Q: The target is ATP synthase subunit delta from the FCB group, possibly a single domain of it, and the binder is a nanobody.

Target: MNINKIGVRYAKALIALSVEKNIEDKVITDIRLINGLMHEEHRMEDFFKNPTVKMSDKIKFFQSVFQNNIDELTMKFLVMVINKGRELFLKDIFRNTIDFYRELKKIKEVTLITTNDIDSEIKENIINLMKNYFSKNYTIDIHHKVDEEQIGGFLLEVDNKQLDMTVKYQIETIKRDLINTTFQVKL

Starting design: EVQLQASGGGLVQPGGSLRLSCAASGITISSFLMSWYRQAPGKQREVVAAILPKGGTIYQDSVEGRFTISRDMAKNTVYLQMNSLKPEDTAVYFCNAFNPRYLSLNYWGQGTQVTVSS

This is the structural model for those sequences.
């Protein structure tokens, strides 16, 4: 296994389980608290890096320190990481967990305004373009609105203002293709 | 003797504000992770906000932007400013002082009730 992927795999597992149990907000706050303390208190990291410290003593430490302060799932996860001999990757696991949680809570809302109603094929093409632009990890929530007075016949709005010239070109290409297709005005 | 005296709870309407206070005696709060926890009926206790010894703050995402944890070193007191309150914020709120360097130094205050209802 690639060492760089250990943090990713453990983080995905924690996020998936916490979402399944509907406690992801609580678990992520626990992770941020532990990560913050490890950053400020170098003695915790030195203890886990010490190869002469028994696995059972590392587990006992976490339980003694955090048992009454974090969720049971968070504690079980930490114990499992230590039991697998992966405690040296805890900072990487925590960073990836926080990143995945922030990604999880992102839904890209796209407002599509057209002069006429559009068929499902055109709508699906726009969804696929947005998925390619933002990556497959985002949920694209399309809100289609018909505005008979829409200038240019087509408007696509995205909450995120990070569009670049390549994306603008792709959007103009879609707009041009839609203009070349005859829409009936729905009365 | 270490005491954490929490106060400032009450009944408010949705959208209202409350400020919780936790006055500490027997410890110096700058040496501790100071936290606010809450427990709703039938739910497990959960951390809402924390302030690290060096001053960094941590928030549960459901309260970030609405709640602000702060401390006054001269008064040895930690605060939780709670704005834009929602019915789901209804809980007993607890102050916690925790020092990870000394495992026996984990102190809990008595709770203060916050109720958000129309």
């Amino acid at each position: 296994m690639n060492i760089n992927k250990i943090g990713v795999r453990y983080a995905k597992a924690l996020i998936a389980l916490s979402v399944e149990k509907n406690i992801e907000d609580k678990v992520i706050t626990d992770i941020r608290l532990i990560n913050g303390l490890m950053h400020e208190e170098h003695r915790m990291e030195d203890f886990f890096k010490n190869p002469t410290v028994k696995m059972s003593d590392k587990i006992k430490f976490f339980q003694s320190v955090f048992q009454n302060n974090i969720d049971e799932l968070t504690m079980k996860f930490l114990v499992m990481v230590i039991n697998k001999g992966r405690e040296l990757f805890l900072k990487d696991i925590f960073r990836n967990t926080i990143d995945f949680y922030r990604e999880l809570k992102k839904i890209k809302e796209v407002t599509l305004i057209t002069t006429n109603d559009i068929d499902s094929e055109i709508k699906e093409n726009i969804i696929n373009l947005m998925k390619n632009y933002f990556s497959k990890n985002y949920t694209i929530d399309i809100h289609h609105k018909v505005d008979e007075e829409q200038i240019g016949g087509f408007l696509l709005e995205v909450d995120n203002k990070q569009l670049d010239m390549t994306v603008k070109y792709q959007i103009e290409t879609i707009k041009r293709d839609l203009i070349n297709t005859t829409f009936q005005v729905k009365l | 003797e270490v005491q954490l005296q929490a106060s400032g709870g009450g009944l408010v309407q949705p959208g209202g504000s409350l400020r919780l206070s936790c006055a500490a005696s027997g410890i110096t709060i700058s040496s501790f992770l100071m936290s606010w926890y809450r427990q709703a009926p039938g739910k497990q206790r959960e951390v809402v906000a924390a302030i690290l010894p060096k001053g960094g703050t941590i928030y549960q995402d459901s309260v970030e932007g609405r709640f602000t944890i702060s401390r006054d070193m001269a008064k040895n007191t930690v605060y939780l400013q709670m704005n834009s309150l929602k019915p789901e914020d209804t809980a007993v709120y607890f102050c916690n002082a925790f020092n990870p360097r000394y495992l026996s130094l984990n102190y809990w205050g008595q709770g203060t009730q916050v109720t958000v209802s129309s």

How does this design sit on the target?

A: Every structure and outcome here is a computed prediction, untested by experiment. Numbering runs sequentially along each chain, without an antibody scheme.

The nanobody covers a mostly helical surface. In CDR2, L52 lies against target G36, L37 and E40, and I58 against target R32 and L33. In CDR3, F98 rests on target L37 and V65. Binder Y37, N96 and N106 hydrogen-bond to N69 in a target loop, and binder D61 forms a salt bridge with target R32. Each step edits the best design so far, called the template.

Q: What do P53D and Y59Q mean for predicted target engagement?

A: Probably weaker engagement. Binder P53 only grazes target E40, as Y59 does target T29 and R32. The variant cannot be placed reliably. Aspartate may be repelled by E40, but either edit could be responsible.

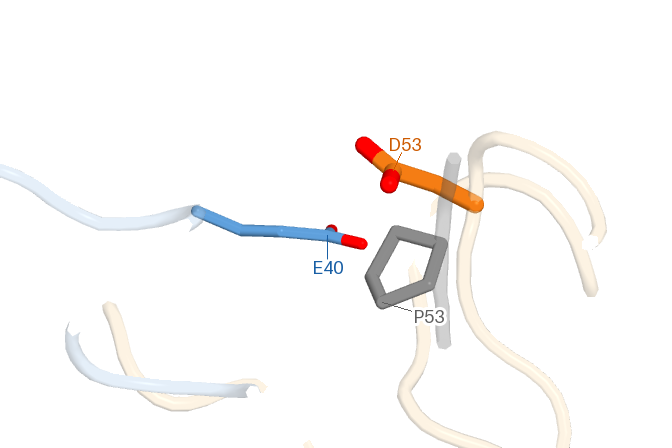
P53D laid onto the template's pose near target E40, with the old side chain gray, the new one orange and target residues blue. These views use one predicted model apiece and draw its polar contacts as dashes; the text follows the consensus of the predictions, so the two can differ.

Q: Do P100Y and N106L leave predicted binding intact?

A: No, they impair it. In the template, P100 touches target L37 and N106 hydrogen-bonds to target N69. Leucine's side chain cannot make that bond, and tyrosine may fit poorly, but there is no dependable pose to check either idea against.

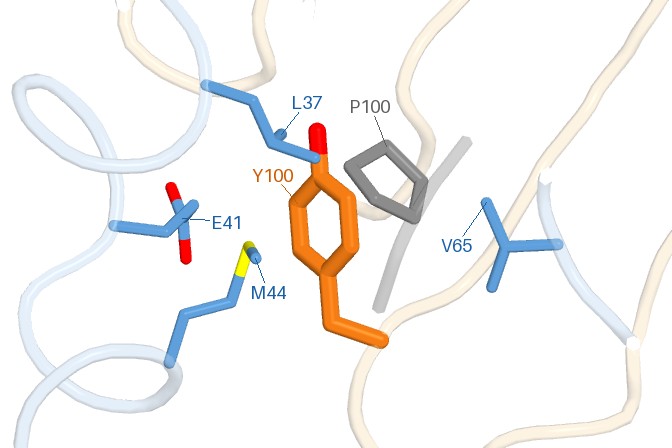
P100Y with target L37, E41, M44 and V65.

Q: Is modelled binding diminished in the L52I, P53G variant?

A: Yes, diminished, and its placement is uncertain. Isoleucine branches nearer the backbone than leucine, which may upset the fit against target G36, L37 and E40. Glycine could also loosen a loop that proline restrains.

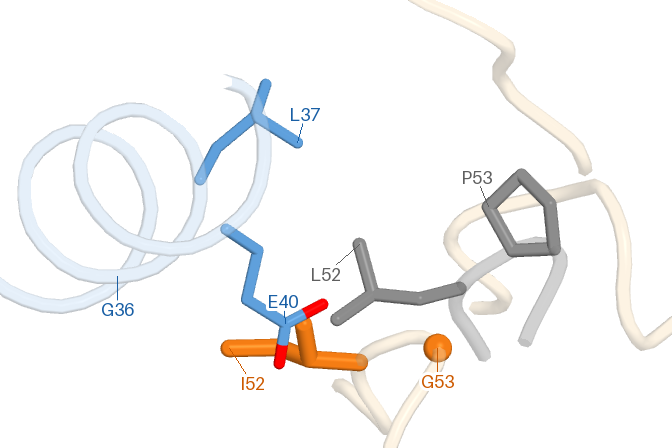
L52I and P53G with target G36, L37 and E40.

Q: Does I58Q show enhanced predicted affinity over the template?

A: No, diminished, with no convincing pose. Binder I58 lies against target R32 and L33, and a polar amide is probably a poor partner for the leucine and the arginine's hydrocarbon stem.

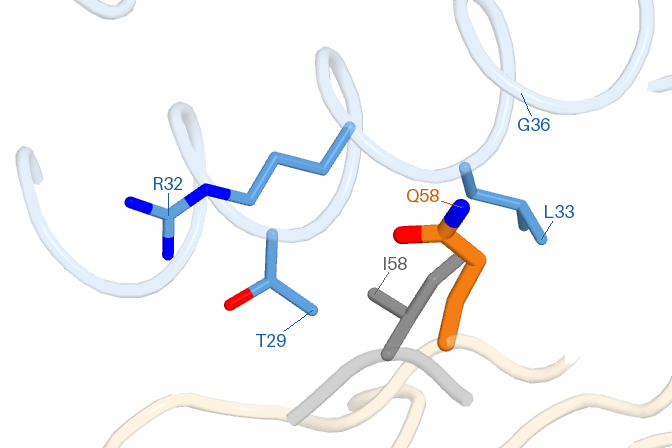
I58Q with target T29, R32, L33 and G36.

Q: Does P100I tend to improve or spoil binding in the predictions?

A: It tends to improve it, and this variant becomes the template. Where proline meets target L37, isoleucine reaches target E41, M44 and F61. The branched hydrocarbon seems to suit the nonpolar surface offered by methionine and phenylalanine.

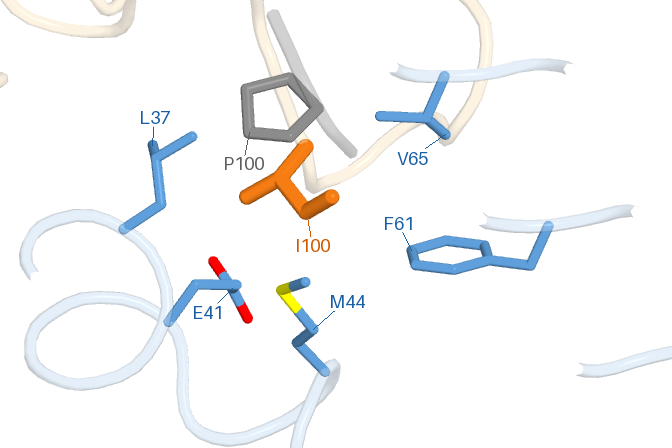
P100I with target L37, E41, M44, F61 and V65.

Q: Assume K54R is introduced. Is binding predicted to drop?

A: No, it is predicted to stay level, so the template keeps K54. Both residues lean on target E40 and hydrogen-bond to it through their backbone, which probably makes the swap easy. Binder I100 picks up target V65, without evident benefit.

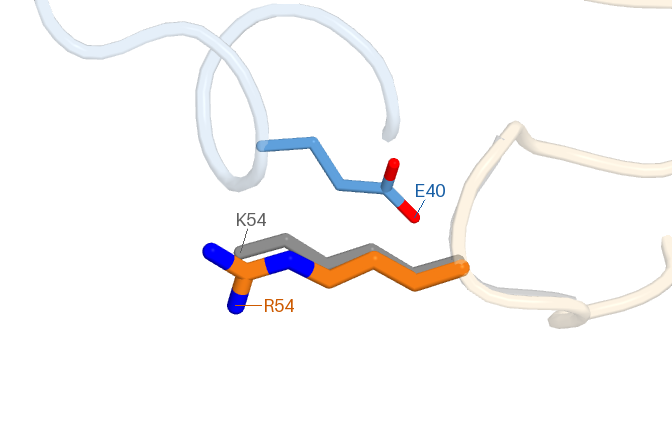
K54R near target E40, with the old binder laid onto the new pose.

Q: What consequence for engagement is expected from K54Y with R101E?

A: Probably much weaker engagement, and no trustworthy pose emerges. Binder K54 contacts target E40, while R101 sits near the like charge of target R43. Glutamate might seem a remedy, but target E41 is also nearby. Removing positive charges and adding a negative one beside these acids may be costly, though the step does not separate the edits.

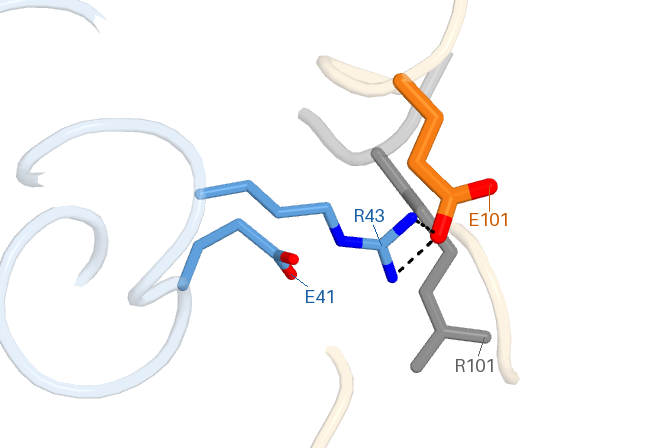
R101E with target E41 and R43.

Q: Do L33V and P53R leave modelled binding intact?

A: Yes, and they improve it, so both join the template. Valine mostly withdraws from target L33 and L37, which the binder's leucine rests against. Arginine replaces proline's glancing contact with a backbone hydrogen bond to target E40 and a salt bridge to target E41. Binder D61 also no longer sits near the like charge of target D25. The salt bridge is a plausible source of the gain, but the edits arrive together.

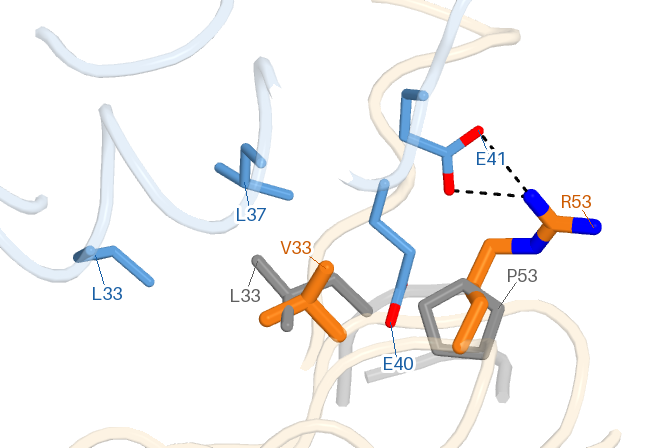
P53R and L33V with target L33, L37, E40 and E41.

Q: Is predicted binding diminished with V33E and K54N?

A: Yes, greatly. Binder E33 reaches target L37 but brings a negative charge close to target E40, a likely penalty. Binder N54 keeps its own backbone bond to E40 but loses lysine's bond to the backbone of E40, and binder L52 slips off that residue. New contacts elsewhere, including a salt bridge from binder R53 to E40, do not compensate.

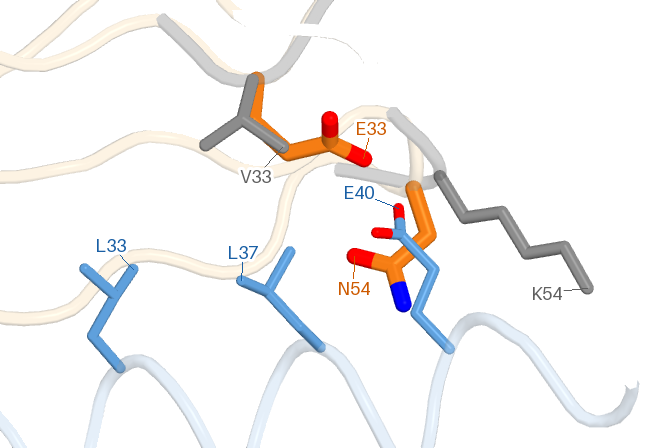
K54N and V33E with target L33, L37 and E40.

Q: Does R53N enhance computed affinity over the template?

A: No, it diminishes it. Asparagine keeps the backbone hydrogen bond to target E40 but gives up the salt bridge to target E41, while binder R101 gains contact with target R43. As a lone edit, it supports the idea that arginine's charge and reach matter here.

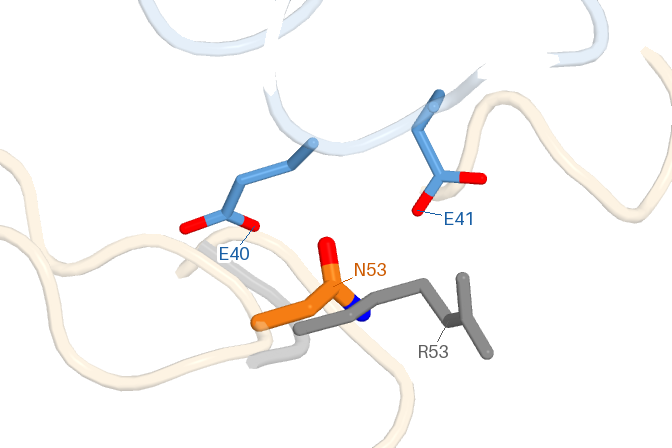
R53N with target E40 and E41.

Q: Do Y59W and F98R tend to improve or spoil predicted binding?

A: They tend to spoil it badly, leaving the pose unresolved. Binder Y59 is peripheral, whereas F98 nestles among target L37, V65 and F66. Putting a charge into that hydrophobic patch is the likelier cause, although the tryptophan may contribute.

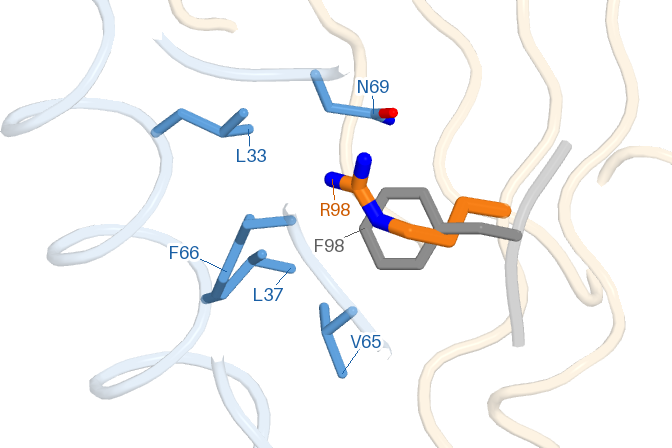
F98R with target L33, L37, V65, F66 and N69.

Q: Suppose L103P is introduced. Is binding predicted to drop?

A: No, it is predicted to rise, and the edit is carried forward. In this template L103 has no lasting target contact, while proline settles against target S64 and V65. Binder F98 gains contact with target N69, and binder D61 loses a hydrogen bond to target Y101. Proline's ring may hold CDR3 in a shape that fits the helix.

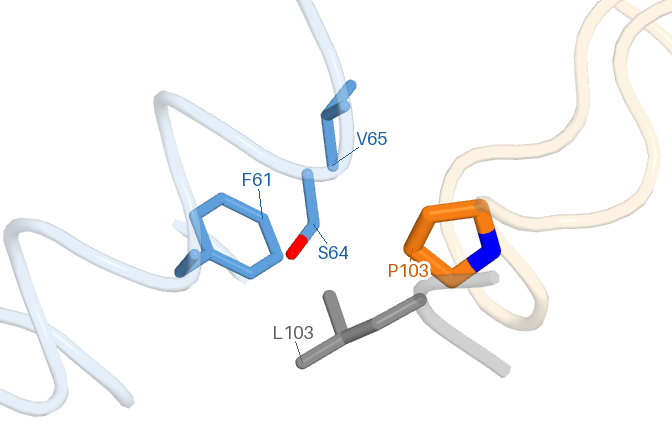
L103P with target F61, S64 and V65.

Q: What is the predicted consequence of G56T and R101W for engagement?

A: Probably stronger engagement, and the template takes both. Threonine retains glycine's backbone hydrogen bond to target E40 and adds a bond through its hydroxyl, while the backbone of binder G55 joins in. Tryptophan removes the like charge beside target R43 and lies against target R43, M44 and F61, as binder I100 lets go of F61. Both edits look helpful, but their shares are unknown.

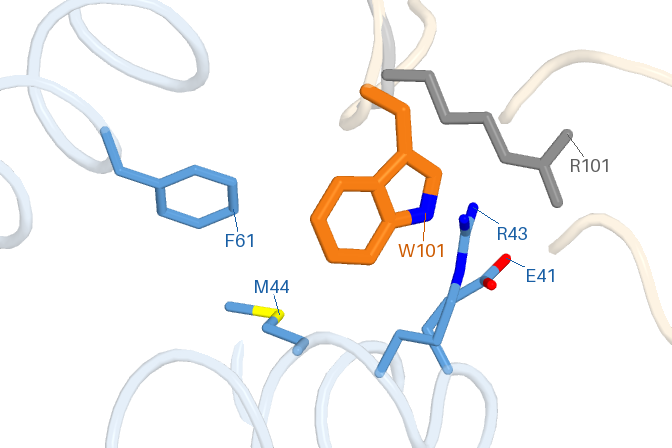
R101W with target E41, R43, M44 and F61.

Q: Do L52N and N106M leave expected binding intact?

A: No, they impair it severely, and the variant has no reliable placement. Asparagine puts a polar group where leucine covers target G36, L37 and E40, and methionine removes the amide that bonds to target N69. Either loss could matter.

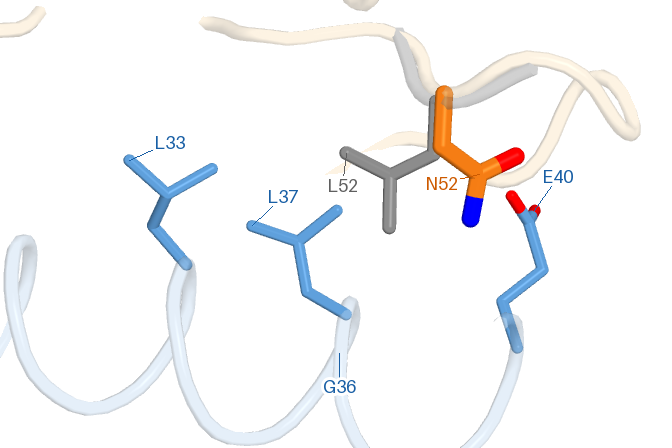
L52N laid onto the template's pose, with target L33, G36, L37 and E40.

Q: Is modelled binding diminished in the I58K, P103I variant?

A: Yes, sharply. Lysine keeps target R32 but loses target L33, and it brings a positive charge toward an arginine. Isoleucine at 103 keeps target S64 but loses V65, and binder G55 no longer bonds to target E40. Thinner hydrophobic contact at both sites may explain the fall.

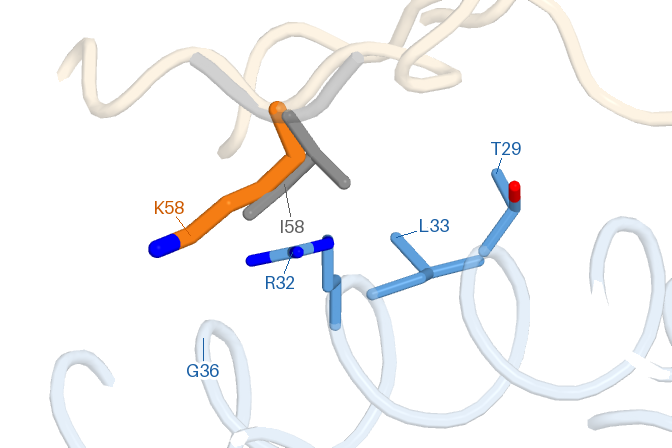
I58K with target T29, R32, L33 and G36.

Q: Does Y59S tend to improve or spoil computed binding?

A: It seems to do neither, and Y59 stays. Serine, like tyrosine, only skims target T29 and R32, so the ring appears to contribute little.

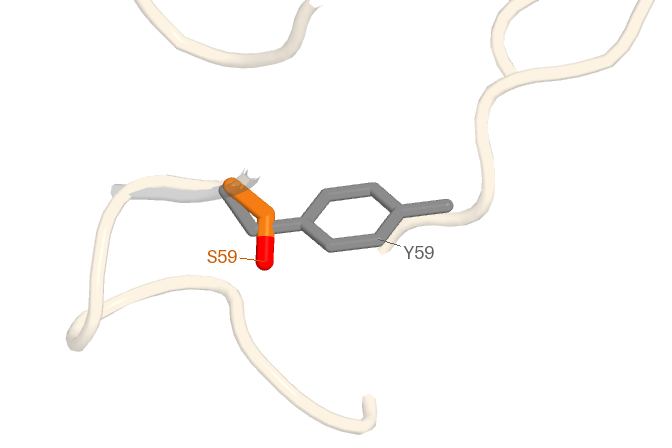
Y59S, with no target residue close enough to be drawn.

Q: Assume I58T is introduced. Is binding predicted to drop?

A: Yes, it is predicted to drop. Threonine still meets target R32 and L33, so the local contacts do not explain it. A smaller, more polar side chain may cover them less well, consistent with I58Q. Binder E88 also comes near the like charge of target D164, with uncertain effect.

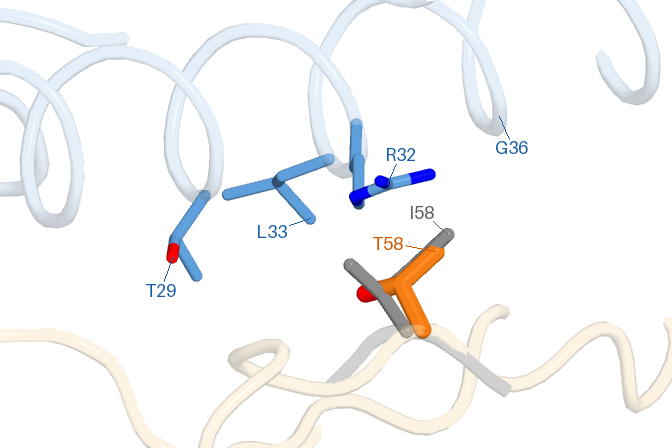
I58T with target T29, R32, L33 and G36.

Q: What does K54R mean for predicted engagement on the current template?

A: Probably no change, so lysine remains. Arginine still lies against target E40 and bonds to it through the binder's backbone. Lysine's bond to the backbone of E40 disappears, at no apparent cost.

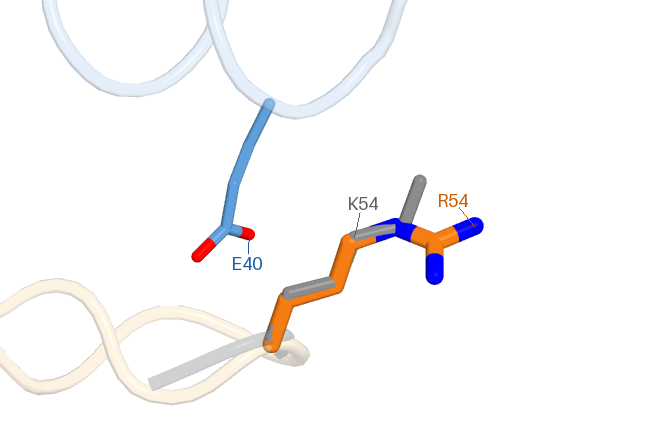
K54R with target E40.

Q: Which design comes out best overall?

A: The one carrying L33V, P53R, G56T, P100I, R101W and L103P. It is predicted to bind far better than the starting design, and its interface is modelled with confidence.

Final design: EVQLQASGGGLVQPGGSLRLSCAASGITISSFVMSWYRQAPGKQREVVAAILRKGTTIYQDSVEGRFTISRDMAKNTVYLQMNSLKPEDTAVYFCNAFNIWYPSLNYWGQGTQVTVSS

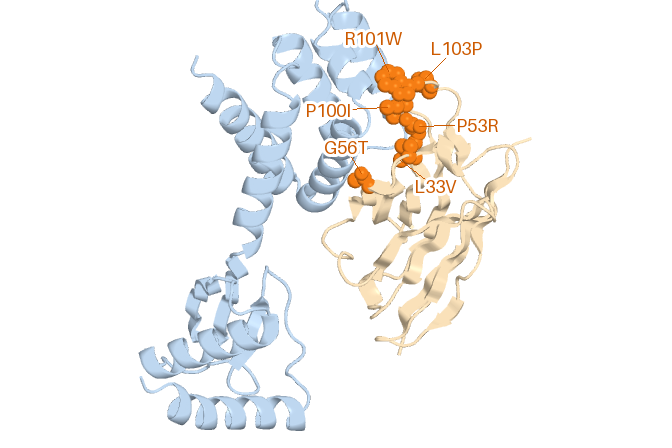
The whole final complex, with the target pale blue, the binder pale orange and the side chains that differ from the start as orange spheres.

Q: What does this target want from a binder?

A: The predictions favor hydrophobic side chains along the helices: binder L52 over target G36 and L37, I58 against target R32 and L33, and F98 among target L37, V65 and F66. CDR3 extends that cover with a branched I100, an aromatic W101 by target R43, M44 and F61, and a compact P103 on target S64 and V65.

They also favor polar anchors. The backbone of binder residues 53 to 56 and the T56 hydroxyl surround target E40, while positive R53 pairs with target E41. Binder Y37, N96 and N106 hydrogen-bond to target N69, and binder D61 pairs with target R32, though no step isolates these last contacts. Binder position 54 accepts lysine or arginine, and 59 tyrosine or serine.

The predictions disfavor polar side chains at binder position 58 and losing the charge at 53. Paired edits suggest, less firmly, avoiding polar or charged replacements at 52 and 98, nonpolar ones at 106, and acids near target E40 and E41.